# Side-chain swaps in a nanobody against HPr

Target, the bacterial phosphocarrier protein HPr: MERTVKILNESGLHARPAALLVKTASQFKSDIKIEFNGNTLNAKSIMNVMSMGLRKDDEIKLIIDGPDAEEAMKALVELIESKFNEA

Starting nanobody (VHH), numbered sequentially along the chain: QVQLQESGGGLVQPGSSLRLSCAASGFTFLLYNMHWVRQAPGKGPEWVSSIDFLEDTTNYATSVKGRFSISRDNPSKTLYLQMNSLRPEDSAVYYCARPTRIFERTTDPREFYRGQGTQVTVSS

The predicted pose of the binder on its target:
Amino acid sequence: MERTVKILNESGLHARPAALLVKTASQFKSDIKIEFNGNTLNAKSIMNVMSMGLRKDDEIKLIIDGPDAEEAMKALVELIESKFNEA
Amino acid sequence: QVQLQESGGGLVQPGSSLRLSCAASGFTFLLYNMHWVRQAPGKGPEWVSSIDFLEDTTNYATSVKGRFSISRDNPSKTLYLQMNSLRPEDSAVYYCARPTRIFERTTDPREFYRGQGTQVTVSS
Repeated sequence: MERTVKILNESGLHARPAALLVKTASQFKSDIKIEFNGNTLNAKSIMNVMSMGLRKDDEIKLIIDGPDAEEAMKALVELIESKFNEA
Repeated sequence: QVQLQESGGGLVQPGSSLRLSCAASGFTFLLYNMHWVRQAPGKGPEWVSSIDFLEDTTNYATSVKGRFSISRDNPSKTLYLQMNSLRPEDSAVYYCARPTRIFERTTDPREFYRGQGTQVTVSS
């Protein structure tokens, strides 16, 4: 299951939204990966997520595989599109 | 559409226990802090308890602290309230409540979506 989403946060995916993304992804049994600029990294790893240096308007591809993939995709898309509840 | 359905209320004697449940649908349950609110006849709504989406932080009104325990099960989209050592002043309609936004920290009950409620009556 794959979906492209855009980072909307003015300051990008800094430490707080990165931590929220990792904590949310970790609630699911599915394998969750982020593809950006030819790199595919583990969304359950704070080091991987922080290392991507994602900024506002960057597009990432969520790649989710497993028994709860649909629920995981819905949650992560809502989290990203809500800007992690930041202004 | 956001739907919250409470259950588990009833008529019990003082000192009894009850466990309330709330089935949630129409939204991504795990992203929301969840609350219990109660309203006794002729009184305004009273915030009772909250639990954050990560289950790390729980909060209670002073009147119930030590007697009530809030919990949630994110896979089943269910919120719970374990009520122990019930007193007549706990008699009320209990509502499962969700804030308007994810991670919202307000305790103002007027800003919550809530269900139809479940009646709890504590009487000798």

All structures here were modelled and all effects on binding estimated from them, with nothing tested by experiment.

## Mutant 1: T28L

Thr28, in the nanobody's CDR1, rested against HPr's Ala75 and hydrogen-bonded to its Glu78. With T28L, binding was predicted to be poorer. The mutant had no reliable pose, so the starting design remained the template. Leucine lacks a hydroxyl and adds bulk, and either difference could have mattered beside this helix.

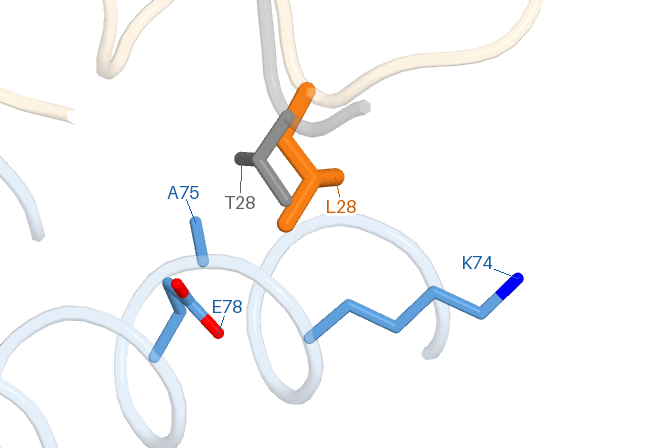
T28L beside HPr's Ala75 and Glu78, with the old side chain gray, the new one orange and target residues blue. Here and below, any dashes link polar atoms that lie close in one sampled model; the text counts only contacts that most of the models share.

## Mutant 2: F103L

Phe103 in CDR3 lay against HPr's Leu20, Leu79, Phe84 and Asn85. In a word, the prediction for F103L was better. Leucine kept the contacts with Phe84 and Asn85, while the nanobody's neighbouring Ile102 reached HPr's Leu79. The smaller hydrophobic side chain probably let the loop settle more comfortably. This mutant became the template.

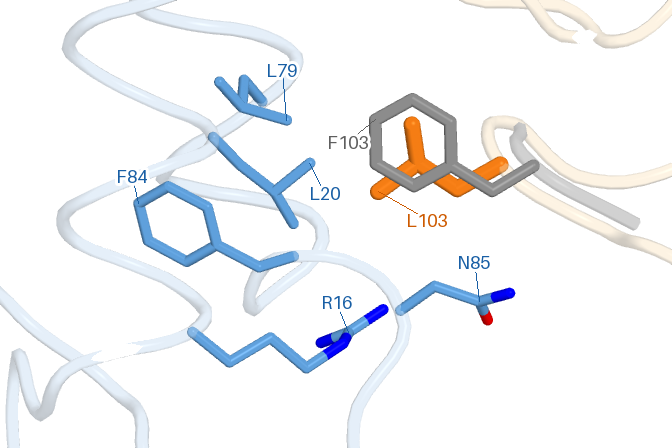
F103L among HPr's Leu20, Leu79, Phe84 and Asn85.

## Mutant 3: L31Y and R101G

Leu31 in CDR1 touched HPr's Ala75 and Glu78, and Arg101 in CDR3 hydrogen-bonded to HPr's Asn85. Relative to the template, L31Y with R101G greatly weakened the predicted association. No dependable pose emerged. Tyrosine may have crowded the helix, or glycine may have cost a hydrogen bond and loosened CDR3; the pair could not separate these effects.

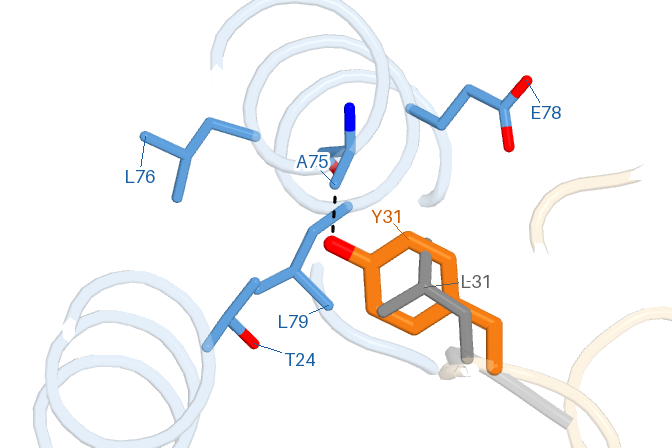
L31Y near HPr's Thr24, Ala75, Glu78 and Leu79.

## Mutant 4: L31K and L54S

Two leucines were swapped here: Leu31, against HPr's Ala75 and Glu78, and Leu54 in CDR2, against HPr's Lys23, Thr24 and Gln27. With L31K and L54S, binding was expected to be much poorer. The nanobody could not be placed with confidence. Losing hydrophobic packing on two helices at once was a plausible cause, though neither swap could be blamed alone.

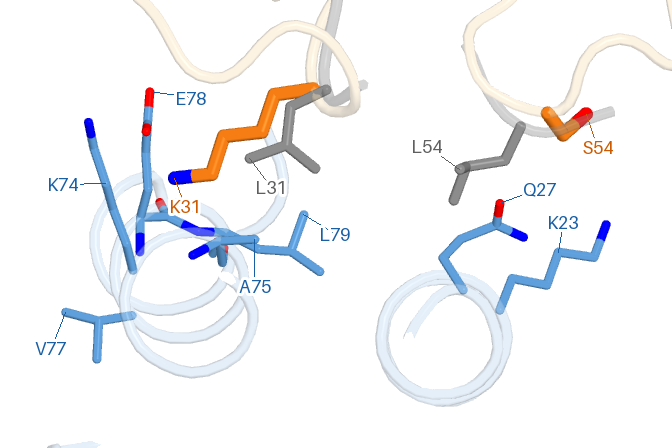
L31K and L54S laid onto the template's pose, near HPr's Lys23, Gln27, Ala75 and Glu78.

## Mutant 5: T28S

T28S removed just a methyl group from the nanobody's Thr28, which touched HPr's Ala75 and hydrogen-bonded to its Glu78. The computed verdict, in a word, was worse. Serine held on to Glu78 but lost Ala75, suggesting that the methyl supplied useful packing in this template. Threonine stayed.

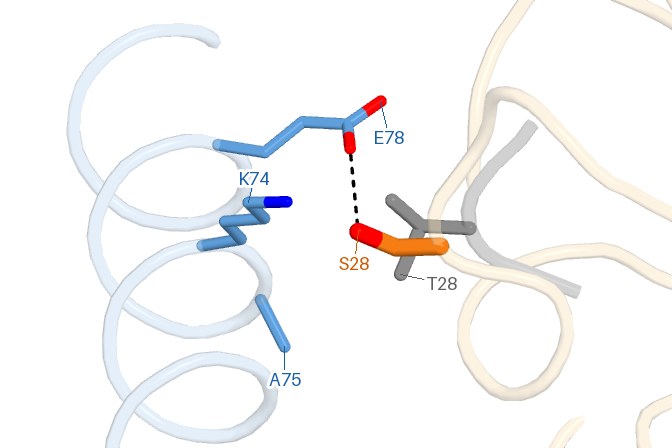
T28S beside HPr's Lys74, Ala75 and Glu78.

## Mutant 6: L103K

The nanobody's Leu103 sat against Phe84 and Asn85 in a loop of HPr. Compared with the template, L103K sharply weakened the modelled association. There was no trustworthy pose to inspect, but a charged amine would probably be costly to bury beside the ring of Phe84. Leucine was kept.

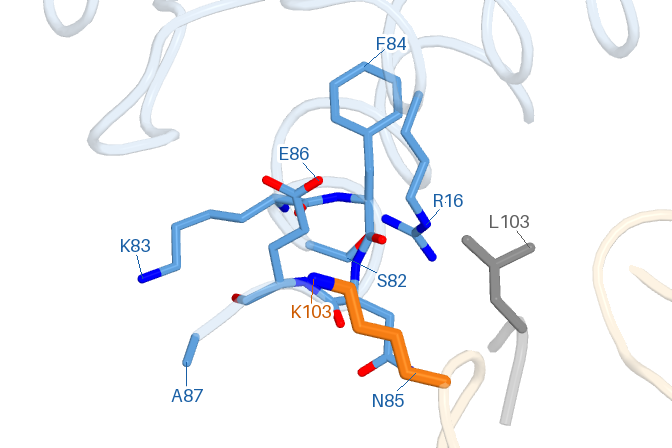
L103K laid onto the template's pose, near HPr's Arg16, Phe84 and Asn85.

## Mutant 7: L30V and F53P

Leu30 in CDR1 leaned on HPr's Phe28, and Phe53 in CDR2 on HPr's Leu20. With L30V and F53P, binding was predicted to be better. Val30 now met HPr's Gln27, as did a new hydrogen bond from the nanobody's framework Asn74, while Pro53 made no lasting contact. Less bulk may have allowed a closer approach to that helix, though I could not credit either swap separately. Both went into the template.

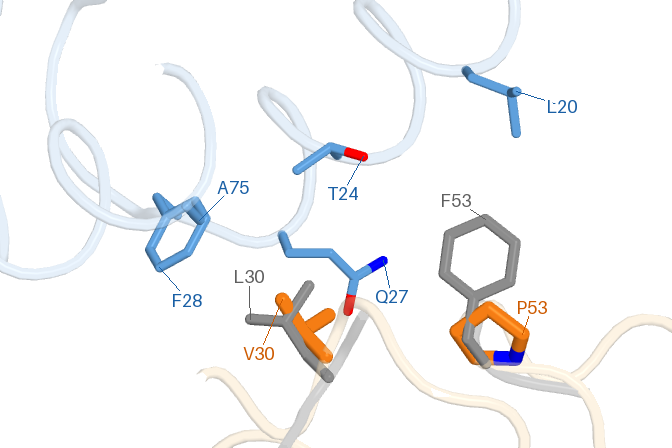
L30V and F53P near HPr's Leu20, Gln27 and Phe28.

## Mutant 8: T28S

In the new template, Thr28 still touched HPr's Ala75 and hydrogen-bonded to its Glu78. If I had to sum up the prediction for T28S this time, it would be neutral. Serine preserved both contacts, so the methyl seemed dispensable when Ala75 could be reached without it. The template kept threonine.

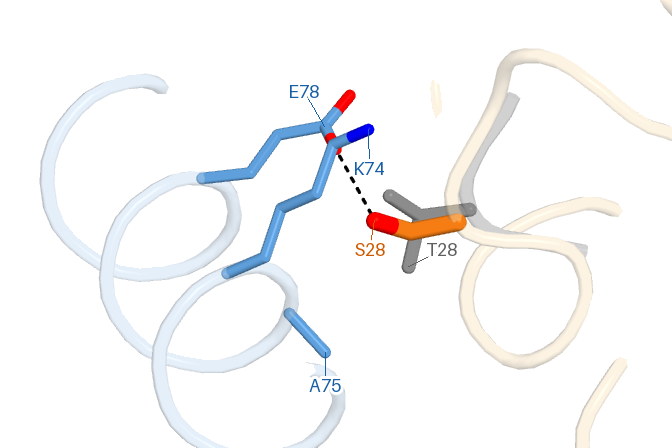
T28S with HPr's Lys74, Ala75 and Glu78.

## Mutant 9: V30H

The nanobody's Val30 lay against HPr's Gln27. Relative to the template, V30H greatly weakened the predicted association. Histidine contacted HPr's Phe28 instead, much as the original leucine had. Its larger, more polar ring probably fitted this spot less well than compact valine, which was retained.

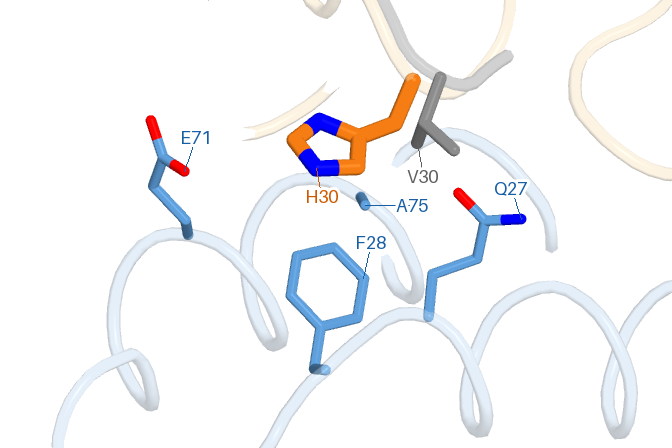
V30H beside HPr's Gln27 and Phe28.

## Mutant 10: V30L and Y32R

In CDR1, Val30 met HPr's Gln27, while Tyr32 only grazed HPr's Glu78. With V30L and Y32R, binding was expected to be far poorer. Arg32 formed a salt bridge with Glu78, which the nanobody's Ile102 also touched, but Leu30 shifted to HPr's Phe28 and framework Asn74 lost its hydrogen bond to Gln27. That loss may have contributed, although either swap could have done the damage. Neither was kept.

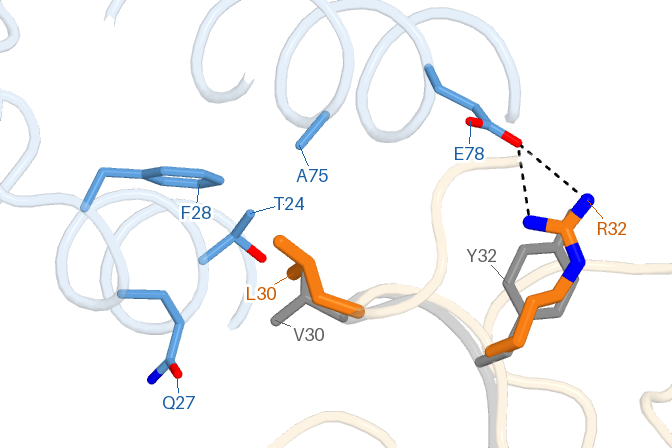
V30L and Y32R near HPr's Gln27, Phe28 and Glu78.

## Mutant 11: L103F

By now Leu103 contacted HPr's Leu20, Phe84 and Asn85, and L103F put the starting residue back. My one word for the predicted result would be worse. The ring touched HPr's Leu20 and Leu79 but gave up Phe84 and Asn85. Leucine had now been preferred in two backgrounds, probably for its size and shape, and it stayed.

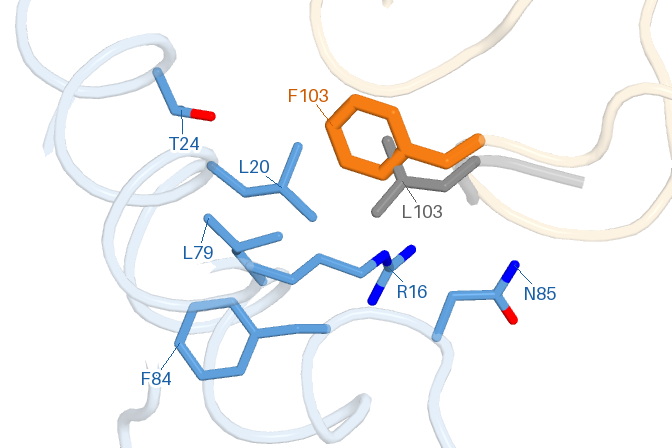
L103F among HPr's Leu20, Leu79, Phe84 and Asn85.

## Mutant 12: L31N

The nanobody's Leu31 nestled against Ala75, Glu78 and Leu79 on an HPr helix. Set against the template, L31N weakened the computed association. Asparagine traded that packing for a hydrogen bond to the backbone of Ala75. Since the two side chains are similar in size, the loss of hydrophobic surface was the likely cost. The swap was dropped.

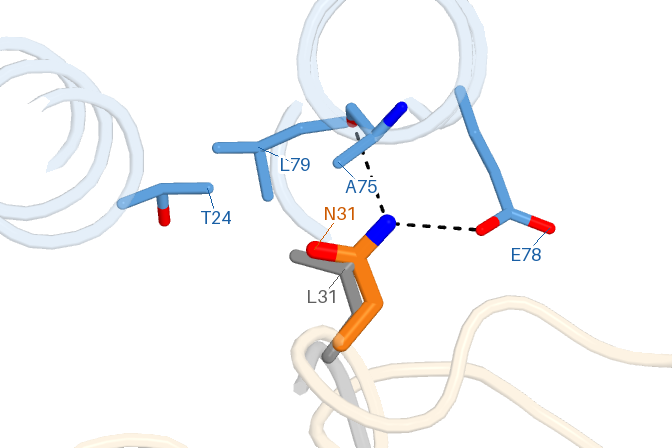
L31N beside HPr's Ala75, Glu78 and Leu79.

## Mutant 13: L54K and L103W

The nanobody's Leu54 touched HPr's Lys23, and its Leu103 touched HPr's Leu20, Phe84 and Asn85. With L54K and L103W, binding was predicted to be much poorer. The complex had no convincing pose. The new lysine may have been repelled by Lys23, and tryptophan may have been too large where even phenylalanine trailed leucine, but their shares could not be separated.

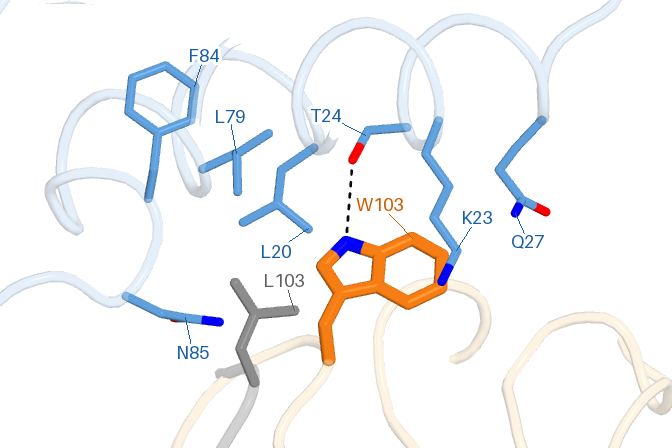
L103W with HPr's Leu20, Leu79, Phe84 and Asn85.

## Mutant 14: Y32K

The nanobody's Tyr32 made only glancing contact with HPr's Glu78. Put briefly, the prediction for Y32K was far worse. Lysine found no stable partner despite the nearby acid, although the nanobody's Ile102 picked up a contact with Glu78. The contacts did not explain so large a drop; perhaps the tyrosine ring helped support the nanobody's own loops.

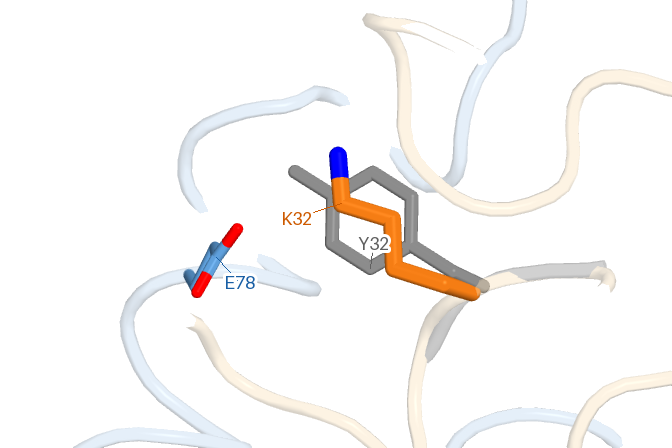
Y32K near HPr's Glu78.

## Mutant 15: L31N and D56K

Leu31 lay on HPr's Ala75, Glu78 and Leu79, whereas Asp56 in CDR2 had no persistent target contact. Relative to the template, L31N with D56K greatly weakened the modelled association. Asn31 hydrogen-bonded to Glu78 and the Ala75 backbone, Lys56 found no partner, and the nanobody's Glu55 gained a salt bridge with HPr's Lys23. These polar gains apparently could not replace the leucine's packing, though the contacts left unclear why the drop exceeded that of L31N alone.

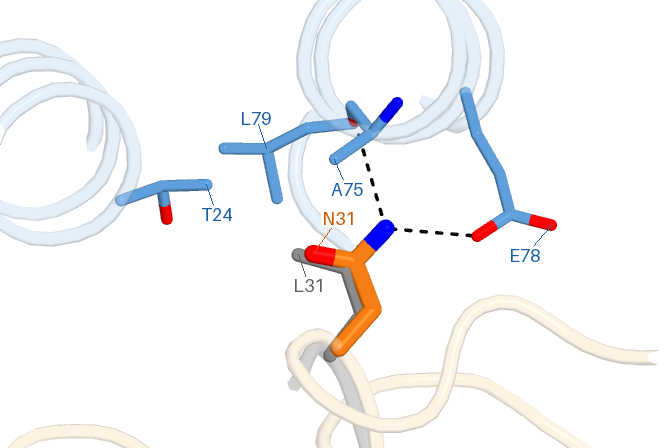
L31N with HPr's Thr24, Ala75, Glu78 and Leu79.

## Mutant 16: T28K

The nanobody's Thr28 rested on HPr's Ala75 and hydrogen-bonded to its Glu78. With T28K, binding was expected to be far poorer. No reliable pose was found. Like leucine before it, lysine was probably too large for a site that suited a short hydroxyl side chain, and HPr's nearby Lys74 may have added repulsion. The template was unchanged.

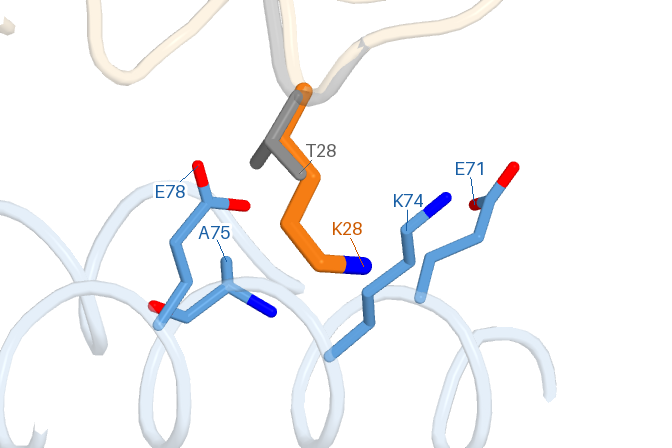
T28K laid onto the template's pose, near HPr's Glu71, Lys74, Ala75 and Glu78.

## Mutant 17: D56G

D56G removed the side chain of the nanobody's Asp56, which had no steady hold on HPr. In a word, the predicted effect was better. Glycine made no lasting contact either, but neighbouring Glu55 now lay against HPr's Lys23 and formed a salt bridge with it. Glycine's backbone freedom, or the removal of an adjacent negative charge, may have let Glu55 turn toward the lysine; the same bridge had appeared in the mutant carrying D56K. This became the template.

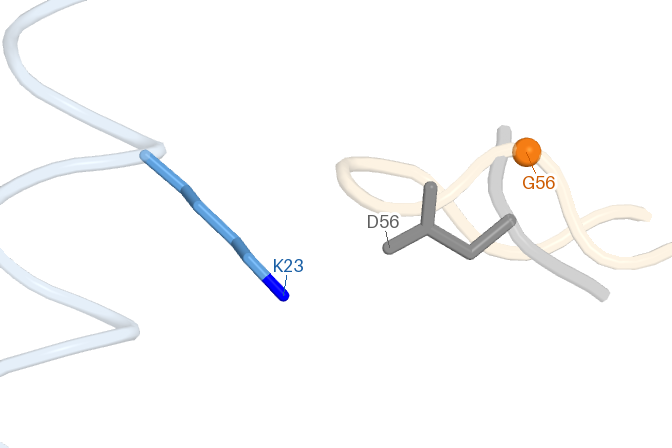
D56G near HPr's Lys23.

## Mutant 18: Y32R

The nanobody's Tyr32 still just brushed HPr's Glu78, and this time Y32R was made alone. Compared with the template, it severely weakened the predicted association. Yet Arg32 formed a salt bridge with Glu78, and the nanobody's Leu31 and Ile102 gained contacts with HPr's Thr24 and Glu78, respectively. Those gains did not explain the result. As with lysine, I suspected that a flexible, charged chain could not do the ring's structural job.

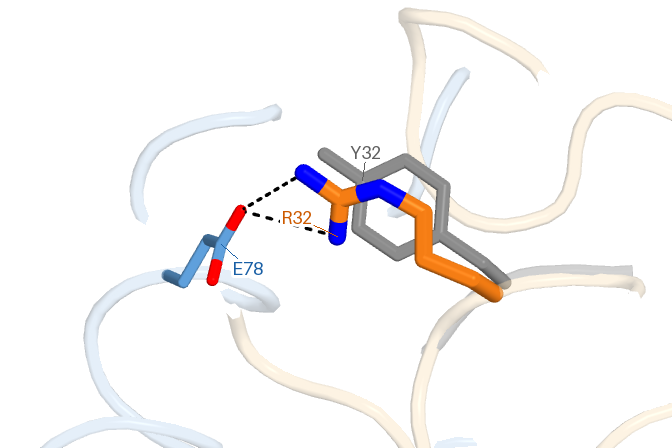
Y32R beside HPr's Glu78.

## Mutant 19: L31Y

The nanobody's Leu31 sat against HPr's Ala75, Glu78 and Leu79. With L31Y alone, binding was predicted to be far poorer. The mutant could not be confidently positioned, so tyrosine was harmful even without R101G. Its long ring and polar tip probably did not fit where leucine had, and the template stood.

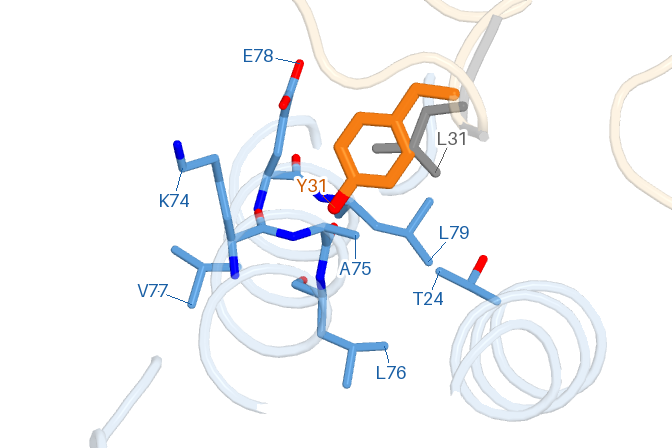
L31Y laid onto the template's pose, near HPr's Thr24, Ala75, Glu78 and Leu79.

## The resulting design

The best design was mutant 17, which carried L30V, F53P, D56G and F103L. It had a confidently modelled interface and was predicted to bind far better than the start.

Its sequence: QVQLQESGGGLVQPGSSLRLSCAASGFTFVLYNMHWVRQAPGKGPEWVSSIDPLEGTTNYATSVKGRFSISRDNPSKTLYLQMNSLRPEDSAVYYCARPTRILERTTDPREFYRGQGTQVTVSS

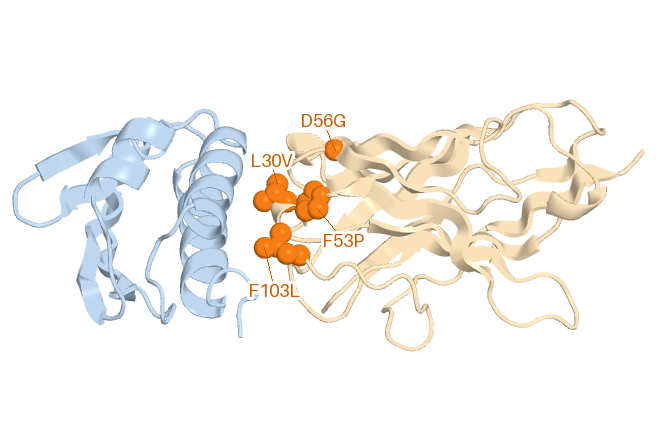
The final complex, with HPr pale blue, the nanobody pale orange and the side chains that differ from the start as orange spheres.

## What HPr wants from a binder

The predictions favored medium-sized aliphatic side chains at the heart of the interface: Leu31 on HPr's Ala75, Glu78 and Leu79, and Leu103 on HPr's Leu20 and Asn85. In CDR1 they also favored a short hydroxyl side chain at 28 to hydrogen-bond with HPr's Glu78, compact valine at 30 beside HPr's Gln27 and Phe28, and tyrosine at 32 despite its slight contact.

In CDR2, the preferred arrangement had Leu54 against HPr's Lys23 and Gln27, Glu55 paired with that lysine, and glycine at 56. Positions 53 and 54 were only changed alongside others, so their preferences were less certain. Three further nanobody residues made contacts but, like Glu55, were never varied: Ile102 with HPr's Leu79, Ser82 and Asn85, Asn74 with HPr's Gln27, and Lys77 with HPr's Glu71.

The predictions argued against long side chains at nanobody position 28, aromatic rings at 30, 31 and 103, polar or charged replacements for Leu31 and Leu103, and positive charge at 32. A new salt bridge or hydrogen bond did not improve predicted binding when it came at the price of Leu31 or Tyr32.